# Antibody Fv design against a DUF2442 domain-containing protein

The target was a DUF2442 domain-containing protein from Gammaproteobacteria.

Target sequence: MKLKCFEHLEGYRFMLTFENGEIKQADLQELIGAYVAPDALSTARINPEWECLEFNDGMVDIEPKTLYRYATAAESRQAA

Starting Fv (VH and VL each numbered sequentially): VH: QVQLVQSGAEVRKPGASVTVSCKTSGYTFTDYAIVWVRQAPGQGLEWMGVILPKYDAPYFAQKFKGRVTLTRDTSTSTVFMELSSLRSDDTAIYYCARRSPSISEGSAPGAYDFWGQGTLVTVSS VL: DIVMTQSPLSLPVTPGEAASISCRSSQSVLWSPGKYVLDWYLQKPGQSPQLLIYLASNRDTGVPHRFSGSGSGTEFTLKISRVEAEDVGVYYCMQSNLRPTFGQGTKVEIK

Structure prediction before any mutation:
């Protein structure tokens, strides 16, 4: 499941739009907080070849299926 | 007592794959990341990758992308490292280690506080 | 990747003498104000690595006070105030500010 686009909200929170049209808001702290320093969150971009979310010029990238699964689980916790 | 117990030594031919297991005990498996580090004979330590077991979320060193797969089985508190397309220079001792949690307030990444005993993988023709 | 360079690579010492190992990074390992993600590990002969120092200067539980870490920016030092026989082995620095990388190791041995 590829990432189509994103919006950085605040802190580690992101709005994620996937290629299937789903839009998910997720706090990425638990997924990337030990790999991406707070000051490096502004380096977020979509890798043009793999269409994955990456940070620090590609030093940290997230497999799209992992990101989708994480964001889906985060939605379920918030809805419950 | 925290323990990380790895599977036994392996011998493979070039081109094959190998899987090393790391069974954890003495702590809540999903609360800590598991890292993989290898050491070729007479050489230093080389970081390979890490998995967040709670999310089945792996991260890899660039050198190993496409060749390393990290998975976990939460029912047995075990992490698996598979290295494919083996070459002779993959001969090394492979270690798993637990990363201390640094989960609050934009905390810095944790250090590796507990290590497995190591697994020798020998790749020879 | 951030390259970590240790010196010296070999450090023969007389028991009771001080030892000093330096570690230099190719770029800053500053994670946040006051936090440098620079750790030190010791690998004794025939053993797995063990954590000594984390965040440049904090000793892990049970590490003797003769070990101390210091540094900032790109330059870090591990000091052993009085080397004991049990301190022999290979010392590694590691950064986790970006994708983790180790230094080459410093072999400390009794001469």
């Amino acid at each position: 499941m590829k990432l189509k686009c994103f919006e950085h909200l605040e802190g580690y929170r992101f709005m994620l739009t996937f290629e299937n049209g789903e839009i998910k808001q997720a706090d990425l702290q638990e997924l990337i907080g030990a790999y991406v320093a707070p000051d490096a969150l502004s380096t977020a971009r979509i890798n043009p070849e793999w269409e994955c979310l990456e940070f620090n010029d590609g030093m940290v990238d997230i497999e799209p299926k992992t990101l989708y699964r994480y964001a889906t689980a985060a939605e379920s916790r918030q809805a419950a | 007592q925290v323990q990380l117990v790895q599977s036994g030594a392996e011998v493979r031919k070039p081109g094959a794959s190998v899987t090393v297991s790391c069974k954890t005990s003495g702590y809540t498996f999903t609360d800590y990341a598991i890292v993989w580090v290898r050491q070729a004979p007479g050489q230093g330590l080389e970081w390979m990758g890490v998995i967040l077991p709670k999310y089945d979320a792996p991260y890899f060193a660039q050198k190993f992308k496409g060749r390393v797969t990290l998975t976990r089985d939460t029912s047995t508190s075990t992490v698996f490292m598979e290295l494919s397309s083996l070459r002779s220079d993959d001969t090394a001792i492979y270690y798993c280690a637990r990363r201390s949690p640094s989960i609050s307030e934009g905390s810095a990444p944790g250090a590796y506080d507990f290590w497995g005993q190591g697994t020798l993988v020998t790749v020879s023709s | 990747d951030i390259v970590m360079t240790q010196s010296p690579l070999s450090l023969p010492v007389t028991p009771g003498e001080a030892a000093s190992i330096s570690c230099r990074s190719s770029q800053s390992v500053l994670w946040s104000p006051g936090k440098y993600v620079l750790d030190w590990y010791l690998q004794k002969p025939g053993q797995s690595p063990q954590l000594l120092i984390y965040l440049a200067s904090n000793r892990d539980t049970g590490v003797p006070h003769r070990f101390s870490g210091s540094g900032s920016g790109t330059e870090f030092t591990l000091k052993i105030s009085r080397v004991e026989a049990e301190d022999v082995g290979v010392y590694y620095c590691m950064q986790s500010n970006l994708r983790p990388t180790f230094g080459q190791g410093t072999k400390v041995e009794i001469k």

All structures and binding effects here were predicted, not measured, and may be mistaken.

## Trial 1

Assuming the binder acquired VH Val50→Tyr/VL Leu98→Pro, the complex was predicted to be less stable. The mutations added a ring to CDR-H2 and constrained the CDR-L3 backbone. Neither design docked reliably, so contacts offered no explanation. The starting Fv remained the reference, the best design so far.

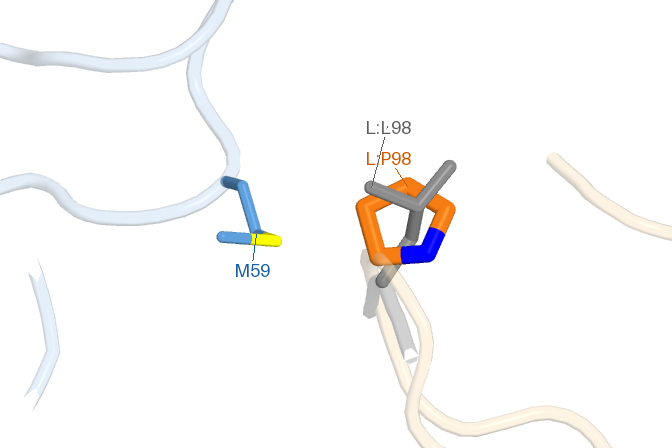
VL Leu98→Pro near target Met59, with the old binder overlaid on the new pose (old side chain gray, new orange, target residues blue). Only one of the repeated predictions is pictured each time, with dashes for its possible hydrogen bonds; the text counts only contacts that most of the models share.

## Trial 2

Binding was evaluated for VH Leu52→Phe/Ile103→Leu, which hurt it in the prediction. Both sites, in CDR-H2 and CDR-H3, stayed hydrophobic but changed shape. There was again no dependable pose to interpret, and the reference was kept.

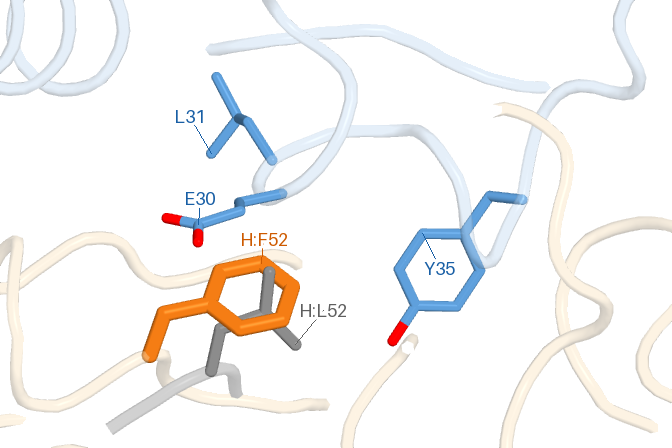
VH Leu52→Phe with target Glu30, Leu31 and Tyr35.

## Trial 3

For VH Leu52→Ile/Pro109→Met, predicted affinity was probably down. Isoleucine moved a branch nearer the CDR-H2 backbone, and methionine removed a constraint from CDR-H3. Docking remained uncertain, and neither mutation was retained.

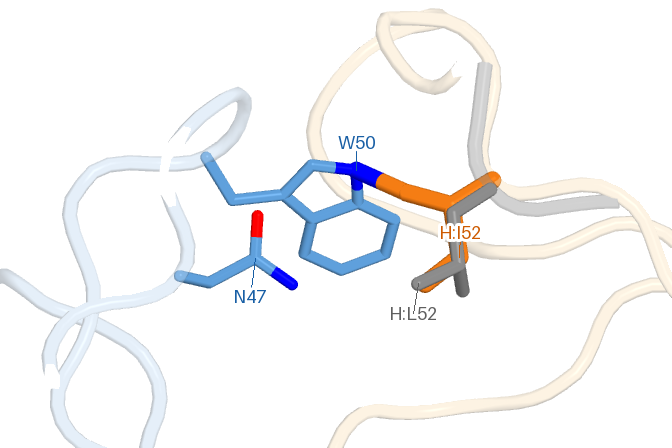
VH Leu52→Ile with target Asn47 and Trp50, the old binder overlaid on the new pose.

## Trial 4

With VH Gly106→Pro/VL Ala56→Val, the complex was expected to be far more stable. A well-defined pose appeared, in which VH Pro106 grazed target Gln29 and VL Val56, in CDR-L2, made no consistent target contact.

So little direct contact suggested an indirect effect. Proline in place of flexible glycine may have held CDR-H3 in a suitable shape, though the valine could also have contributed. This variant became the reference.

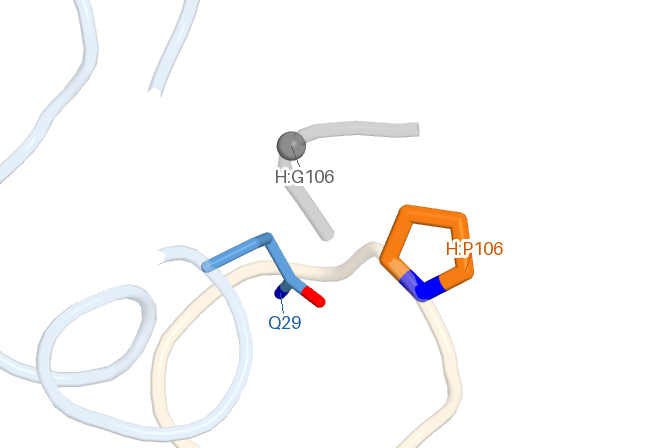
VH Gly106→Pro beside target Gln29, with the old binder overlaid on the new pose.

## Trial 5

Binding was modelled for VH Tyr55→Glu/VL Arg99→His, which hurt it badly. In the reference, VH Tyr55 hydrogen-bonded to target Glu30 and packed against Glu30 and Tyr70, while VL Arg99 in CDR-L3 lay against target Met59.

The variant had no reliable pose and was dropped. Glutamate may have lost the ring's packing and repelled Glu30, and histidine lacked arginine's reach.

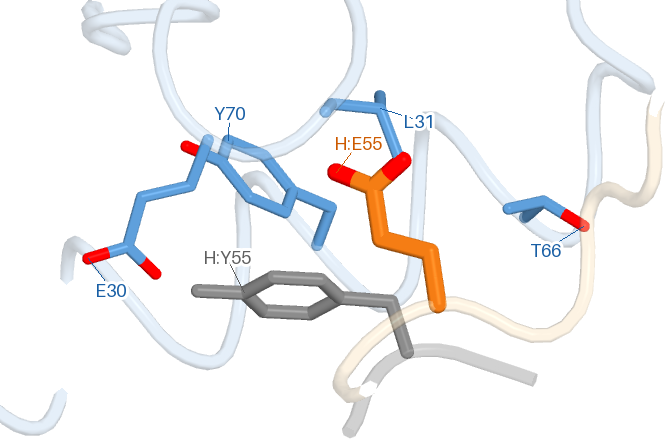
VH Tyr55→Glu overlaid on the reference pose, with target Glu30, Leu31, Thr66 and Tyr70.

## Trial 6

For VH Leu52→Phe/Lys54→Arg, predicted affinity was sharply down. VH Leu52 had rested on target Leu31 and Tyr35. VH Lys54 had formed a salt bridge with target Glu30, near the like-charged target Arg77.

Both replacements preserved the general chemistry but were bulkier, so the loss of a clear pose might have reflected a tight fit around CDR-H2. The reference stood.

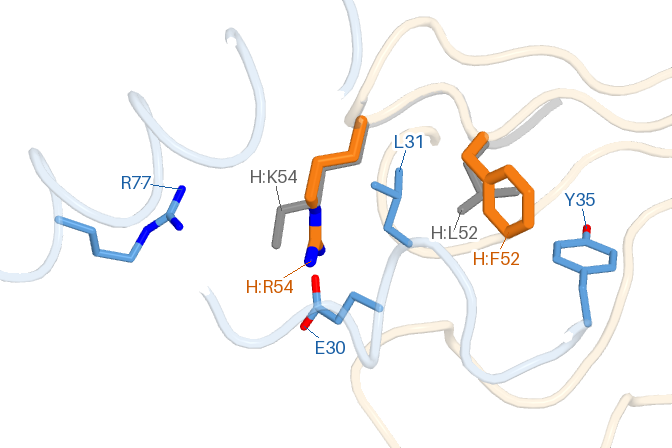
VH Leu52→Phe/Lys54→Arg overlaid on the reference pose, with target Glu30, Leu31, Tyr35 and Arg77.

## Trial 7

Assuming VH Tyr55→Val/VL Arg99→Thr, the modelled complex was far less stable. It no longer docked convincingly and was discarded. Short, branched side chains probably could not cover target Glu30 and Tyr70 from VH, or reach Met59 from VL. As in trial 5, the two positions changed together, so either could have been responsible.

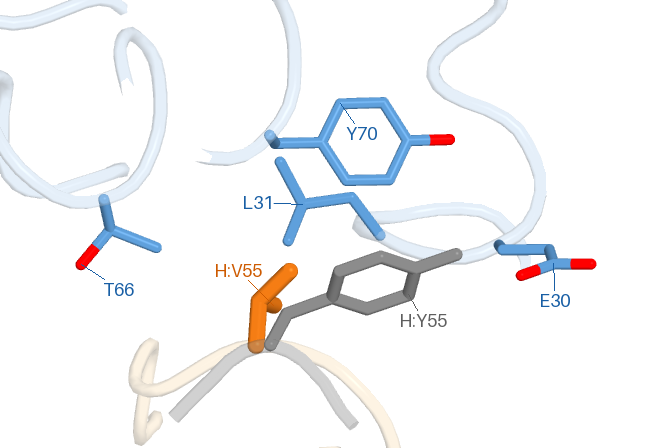
VH Tyr55→Val overlaid on the reference pose, with target Glu30, Leu31, Thr66 and Tyr70.

## Trial 8

Binding was computed for VH Asp56→Thr/VL Leu98→Phe, which weakened it greatly. VH Asp56 had only brushed target Thr66 and Arg69, whereas VL Leu98 had packed against target Met59.

The pose became uncertain. Threonine may have given up a loose attraction to Arg69, or phenylalanine may have fitted poorly beside the methionine. Neither was kept.

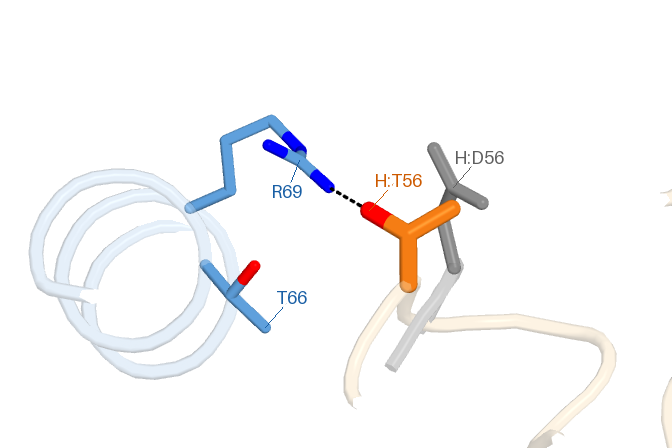
VH Asp56→Thr with target Thr66 and Arg69.

## Trial 9

For VH Lys54→Glu/Ala57→Thr, expected affinity was far down, and the reference stayed. The charge reversal replaced the salt-bridge partner of target Glu30 with another acid, a plausible reason why no clear pose survived. VH Ala57 had lightly touched target Leu31 and Thr66, so threonine may also have crowded them.

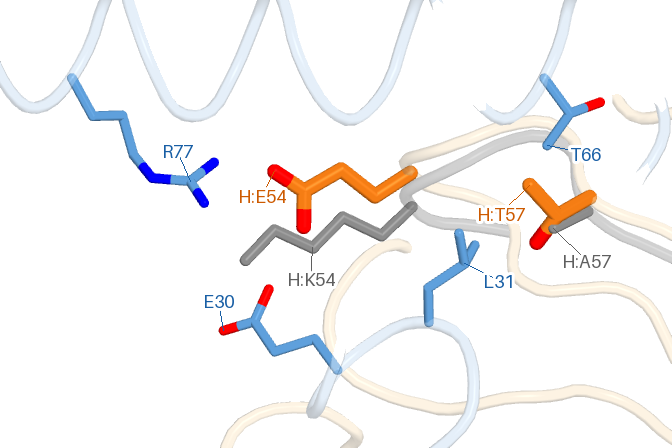
VH Lys54→Glu/Ala57→Thr with target Glu30, Leu31, Thr66 and Arg77.

## Trial 10

With VH Leu52→Ile/VL Trp31→Asn, the complex was predicted to be much less stable. VL Trp31 in CDR-L1 had spread across the target loop from Gly33 to Ala37, a surface that small, polar asparagine could hardly cover. Isoleucine may also have disturbed the packing on target Leu31 and Tyr35. The variant docked unreliably and was set aside.

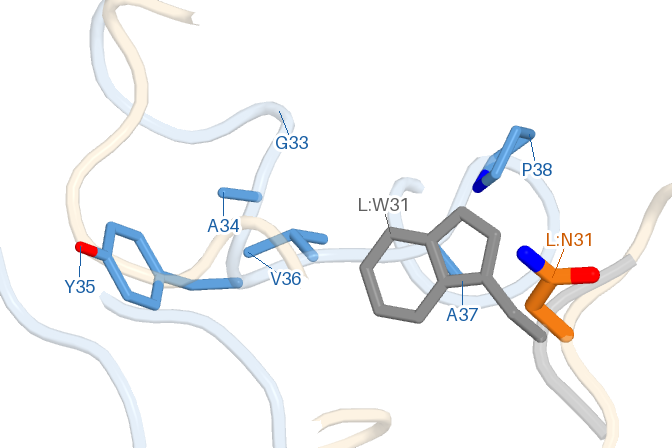
VL Trp31→Asn overlaid on the reference pose, with target Gly33 through Pro38.

## Trial 11

Binding was evaluated for VH Leu52→Arg/Ser107→Asn, which hurt it severely in the model. Arginine brought a long, charged side chain to the hydrophobic contact with target Leu31 and Tyr35, while VH Ser107 in CDR-H3 had merely skimmed target Gly33. Arginine therefore seemed the likelier reason for the lost pose. The reference was unchanged.

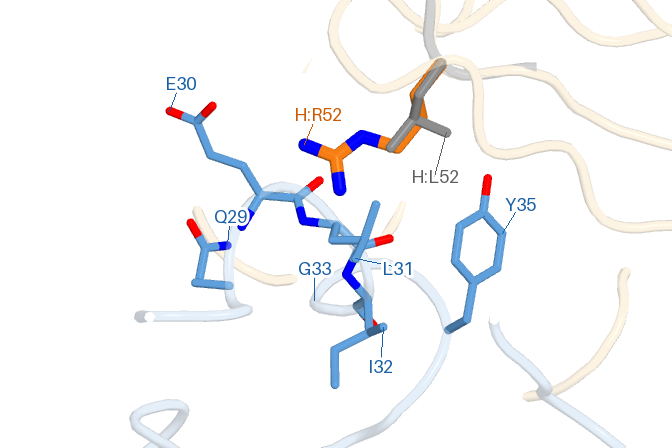
VH Leu52→Arg overlaid on the reference pose, with target Gln29 through Gly33 and Tyr35.

## Trial 12

For VH Thr30→Ile/VL Ser32→Thr, predicted affinity was up. VH position 30, in CDR-H1, had no lasting target contact before or after. In CDR-L1, Thr32 packed against target Pro38, which serine had not consistently reached.

Threonine's extra methyl suited the nonpolar proline ring and offered a likely explanation, although it was not tested alone. Both mutations entered the reference.

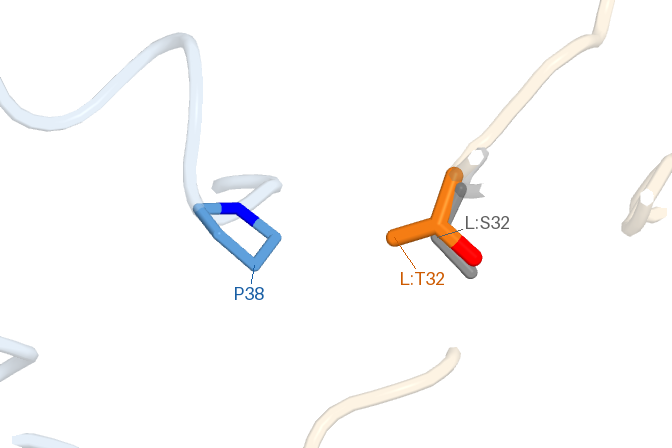
VL Ser32→Thr beside target Pro38.

## Trial 13

Assuming VH Pro109→Tyr/VL Trp31→Phe, the computed complex was less stable. VL Phe31 still packed along target Ala34 to Ala37, as tryptophan had, and VH Tyr109 grazed target Ala34 just as proline had.

These unchanged partners did not explain the decline. A smaller ring in VL or a looser CDR-H3 may have mattered. The reference was retained.

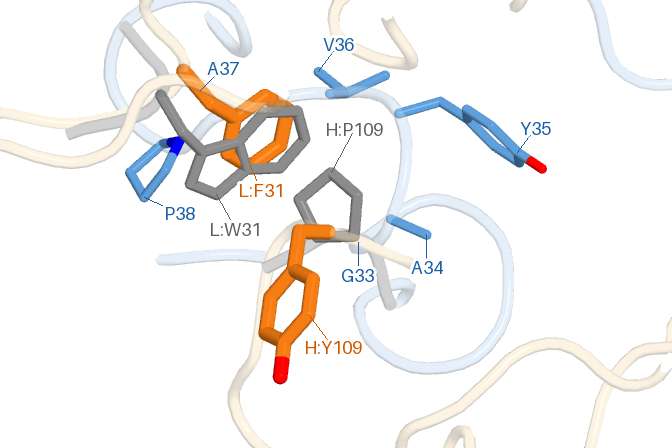
VL Trp31→Phe and VH Pro109→Tyr with target Gly33 through Pro38.

## Trial 14

Binding was modelled for VH Ala108→Val/VL Tyr36→Asn, which neither helped nor hurt appreciably. Ala108 in CDR-H3 had brushed target Gly33 and Ala34, and valine brushed only Ala34. VL position 36, in CDR-L1, made no regular contact with either side chain. Both sites appeared peripheral, and the mutations were not carried forward.

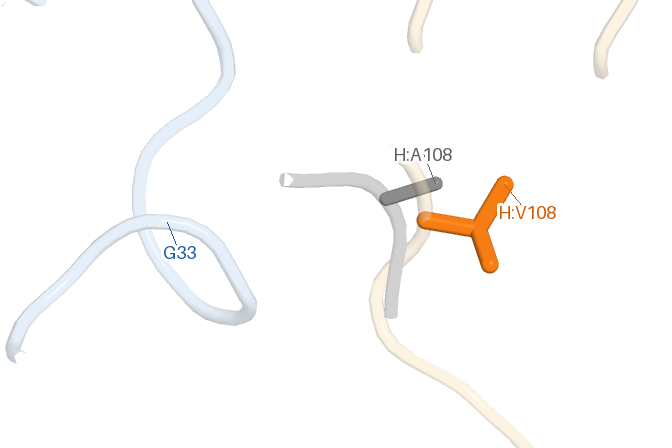
VH Ala108→Val near target Gly33.

## Trial 15

For VH Tyr55→Phe/Arg99→Asp, expected affinity was up. Phe55 gave up the hydrogen bond to target Glu30 but still packed on Glu30 and Tyr70, adding contact with Leu31 and a backbone hydrogen bond to Arg69. In CDR-H3, Arg99 had hydrogen-bonded to target Tyr35, which Asp99 only grazed.

Elsewhere, framework VH Lys65 gained a hydrogen bond to the backbone of target Gly58, and VL Trp31 reached target Pro38. The unmutated VL Arg99 lost its hydrogen bond to the backbone of target Met59.

Together with trials 5 and 7, this suggested that the ring at VH position 55 mattered more than its hydroxyl, though neither mutation could be credited alone. The pair joined the reference.

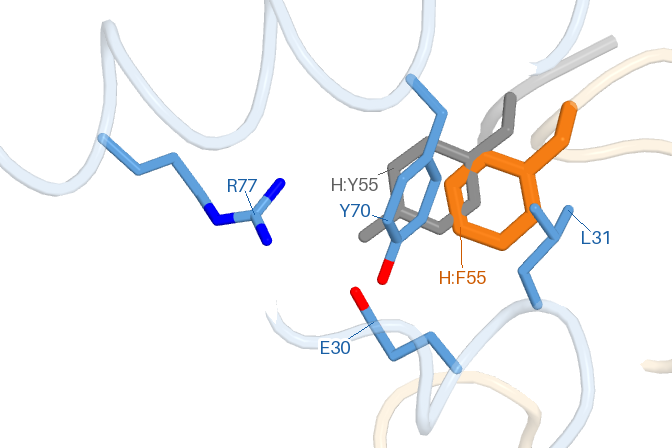
VH Tyr55→Phe with target Glu30, Leu31, Tyr70 and Arg77.

## Trial 16

With VH Asp56→Trp/Tyr59→Arg, the complex was predicted to be far less stable. VH Tyr59 in CDR-H2 had hydrogen-bonded to the backbone of target Leu31 and packed against Tyr35 and Val60. Arginine probably could not do both jobs, while tryptophan added bulk and removed an acid near target Thr66 and Arg69. No trustworthy pose remained, and the reference stood.

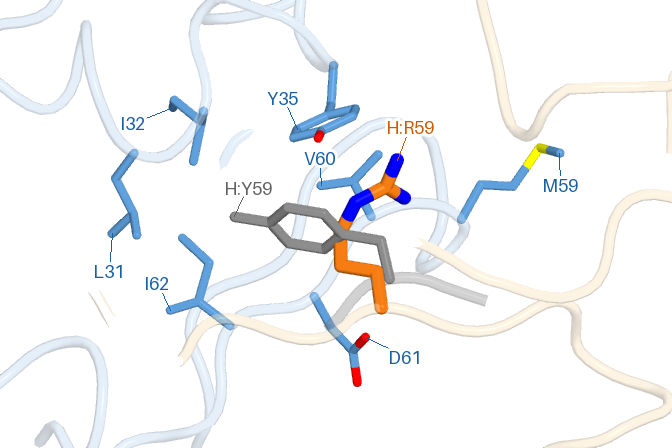
VH Tyr59→Arg with target Leu31, Ile32, Tyr35 and Met59 through Ile62.

## Best design and target preferences

The best design came from trial 15 and carried VH Thr30→Ile/Tyr55→Phe/Arg99→Asp/Gly106→Pro and VL Ser32→Thr/Ala56→Val. It had a well-defined modelled interface and was predicted to bind far better than the start.

Final Fv: VH: QVQLVQSGAEVRKPGASVTVSCKTSGYTFIDYAIVWVRQAPGQGLEWMGVILPKFDAPYFAQKFKGRVTLTRDTSTSTVFMELSSLRSDDTAIYYCARDSPSISEPSAPGAYDFWGQGTLVTVSS VL: DIVMTQSPLSLPVTPGEAASISCRSSQSVLWTPGKYVLDWYLQKPGQSPQLLIYLVSNRDTGVPHRFSGSGSGTEFTLKISRVEAEDVGVYYCMQSNLRPTFGQGTKVEIK

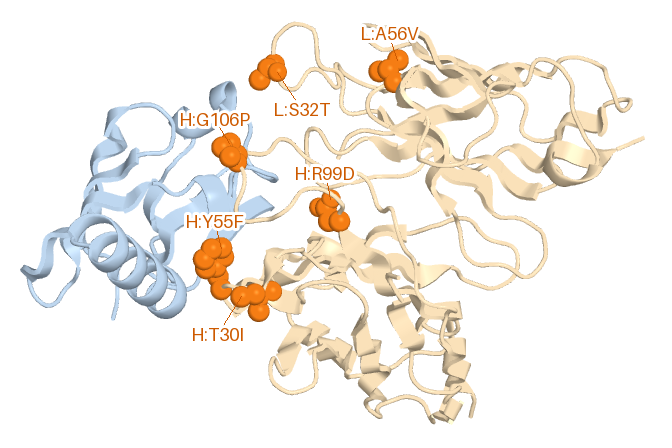
The final complex, with the target pale blue, the binder pale orange and side chains that differ from the start as orange spheres.

The predictions favored hydrophobic cover for target Leu31, Tyr35 and Tyr70, supplied by VH Val50, Leu52, Phe55 and Tyr59, with Tyr59 also hydrogen-bonding to the target backbone. They favored lysines opposite the acids: VH Lys54 at target Glu30 and VH Lys65 at target Asp61. In CDR-H3, Ile103 packed on target Glu30 and a rigid Pro106 on Gln29.

On VL, the preferred arrangement was a broad Trp31 ring over target Ala34 to Pro38, Thr32 against Pro38, and Leu98 and Arg99 against Met59.

Because mutations came in pairs, the cautions applied only tentatively to single positions. The models disfavored replacing VH Leu52, Lys54 or Asp56 even conservatively where that was tried, losing the ring at VH position 55 or 59, shrinking VL Trp31 or Arg99, and placing an acid opposite target Glu30.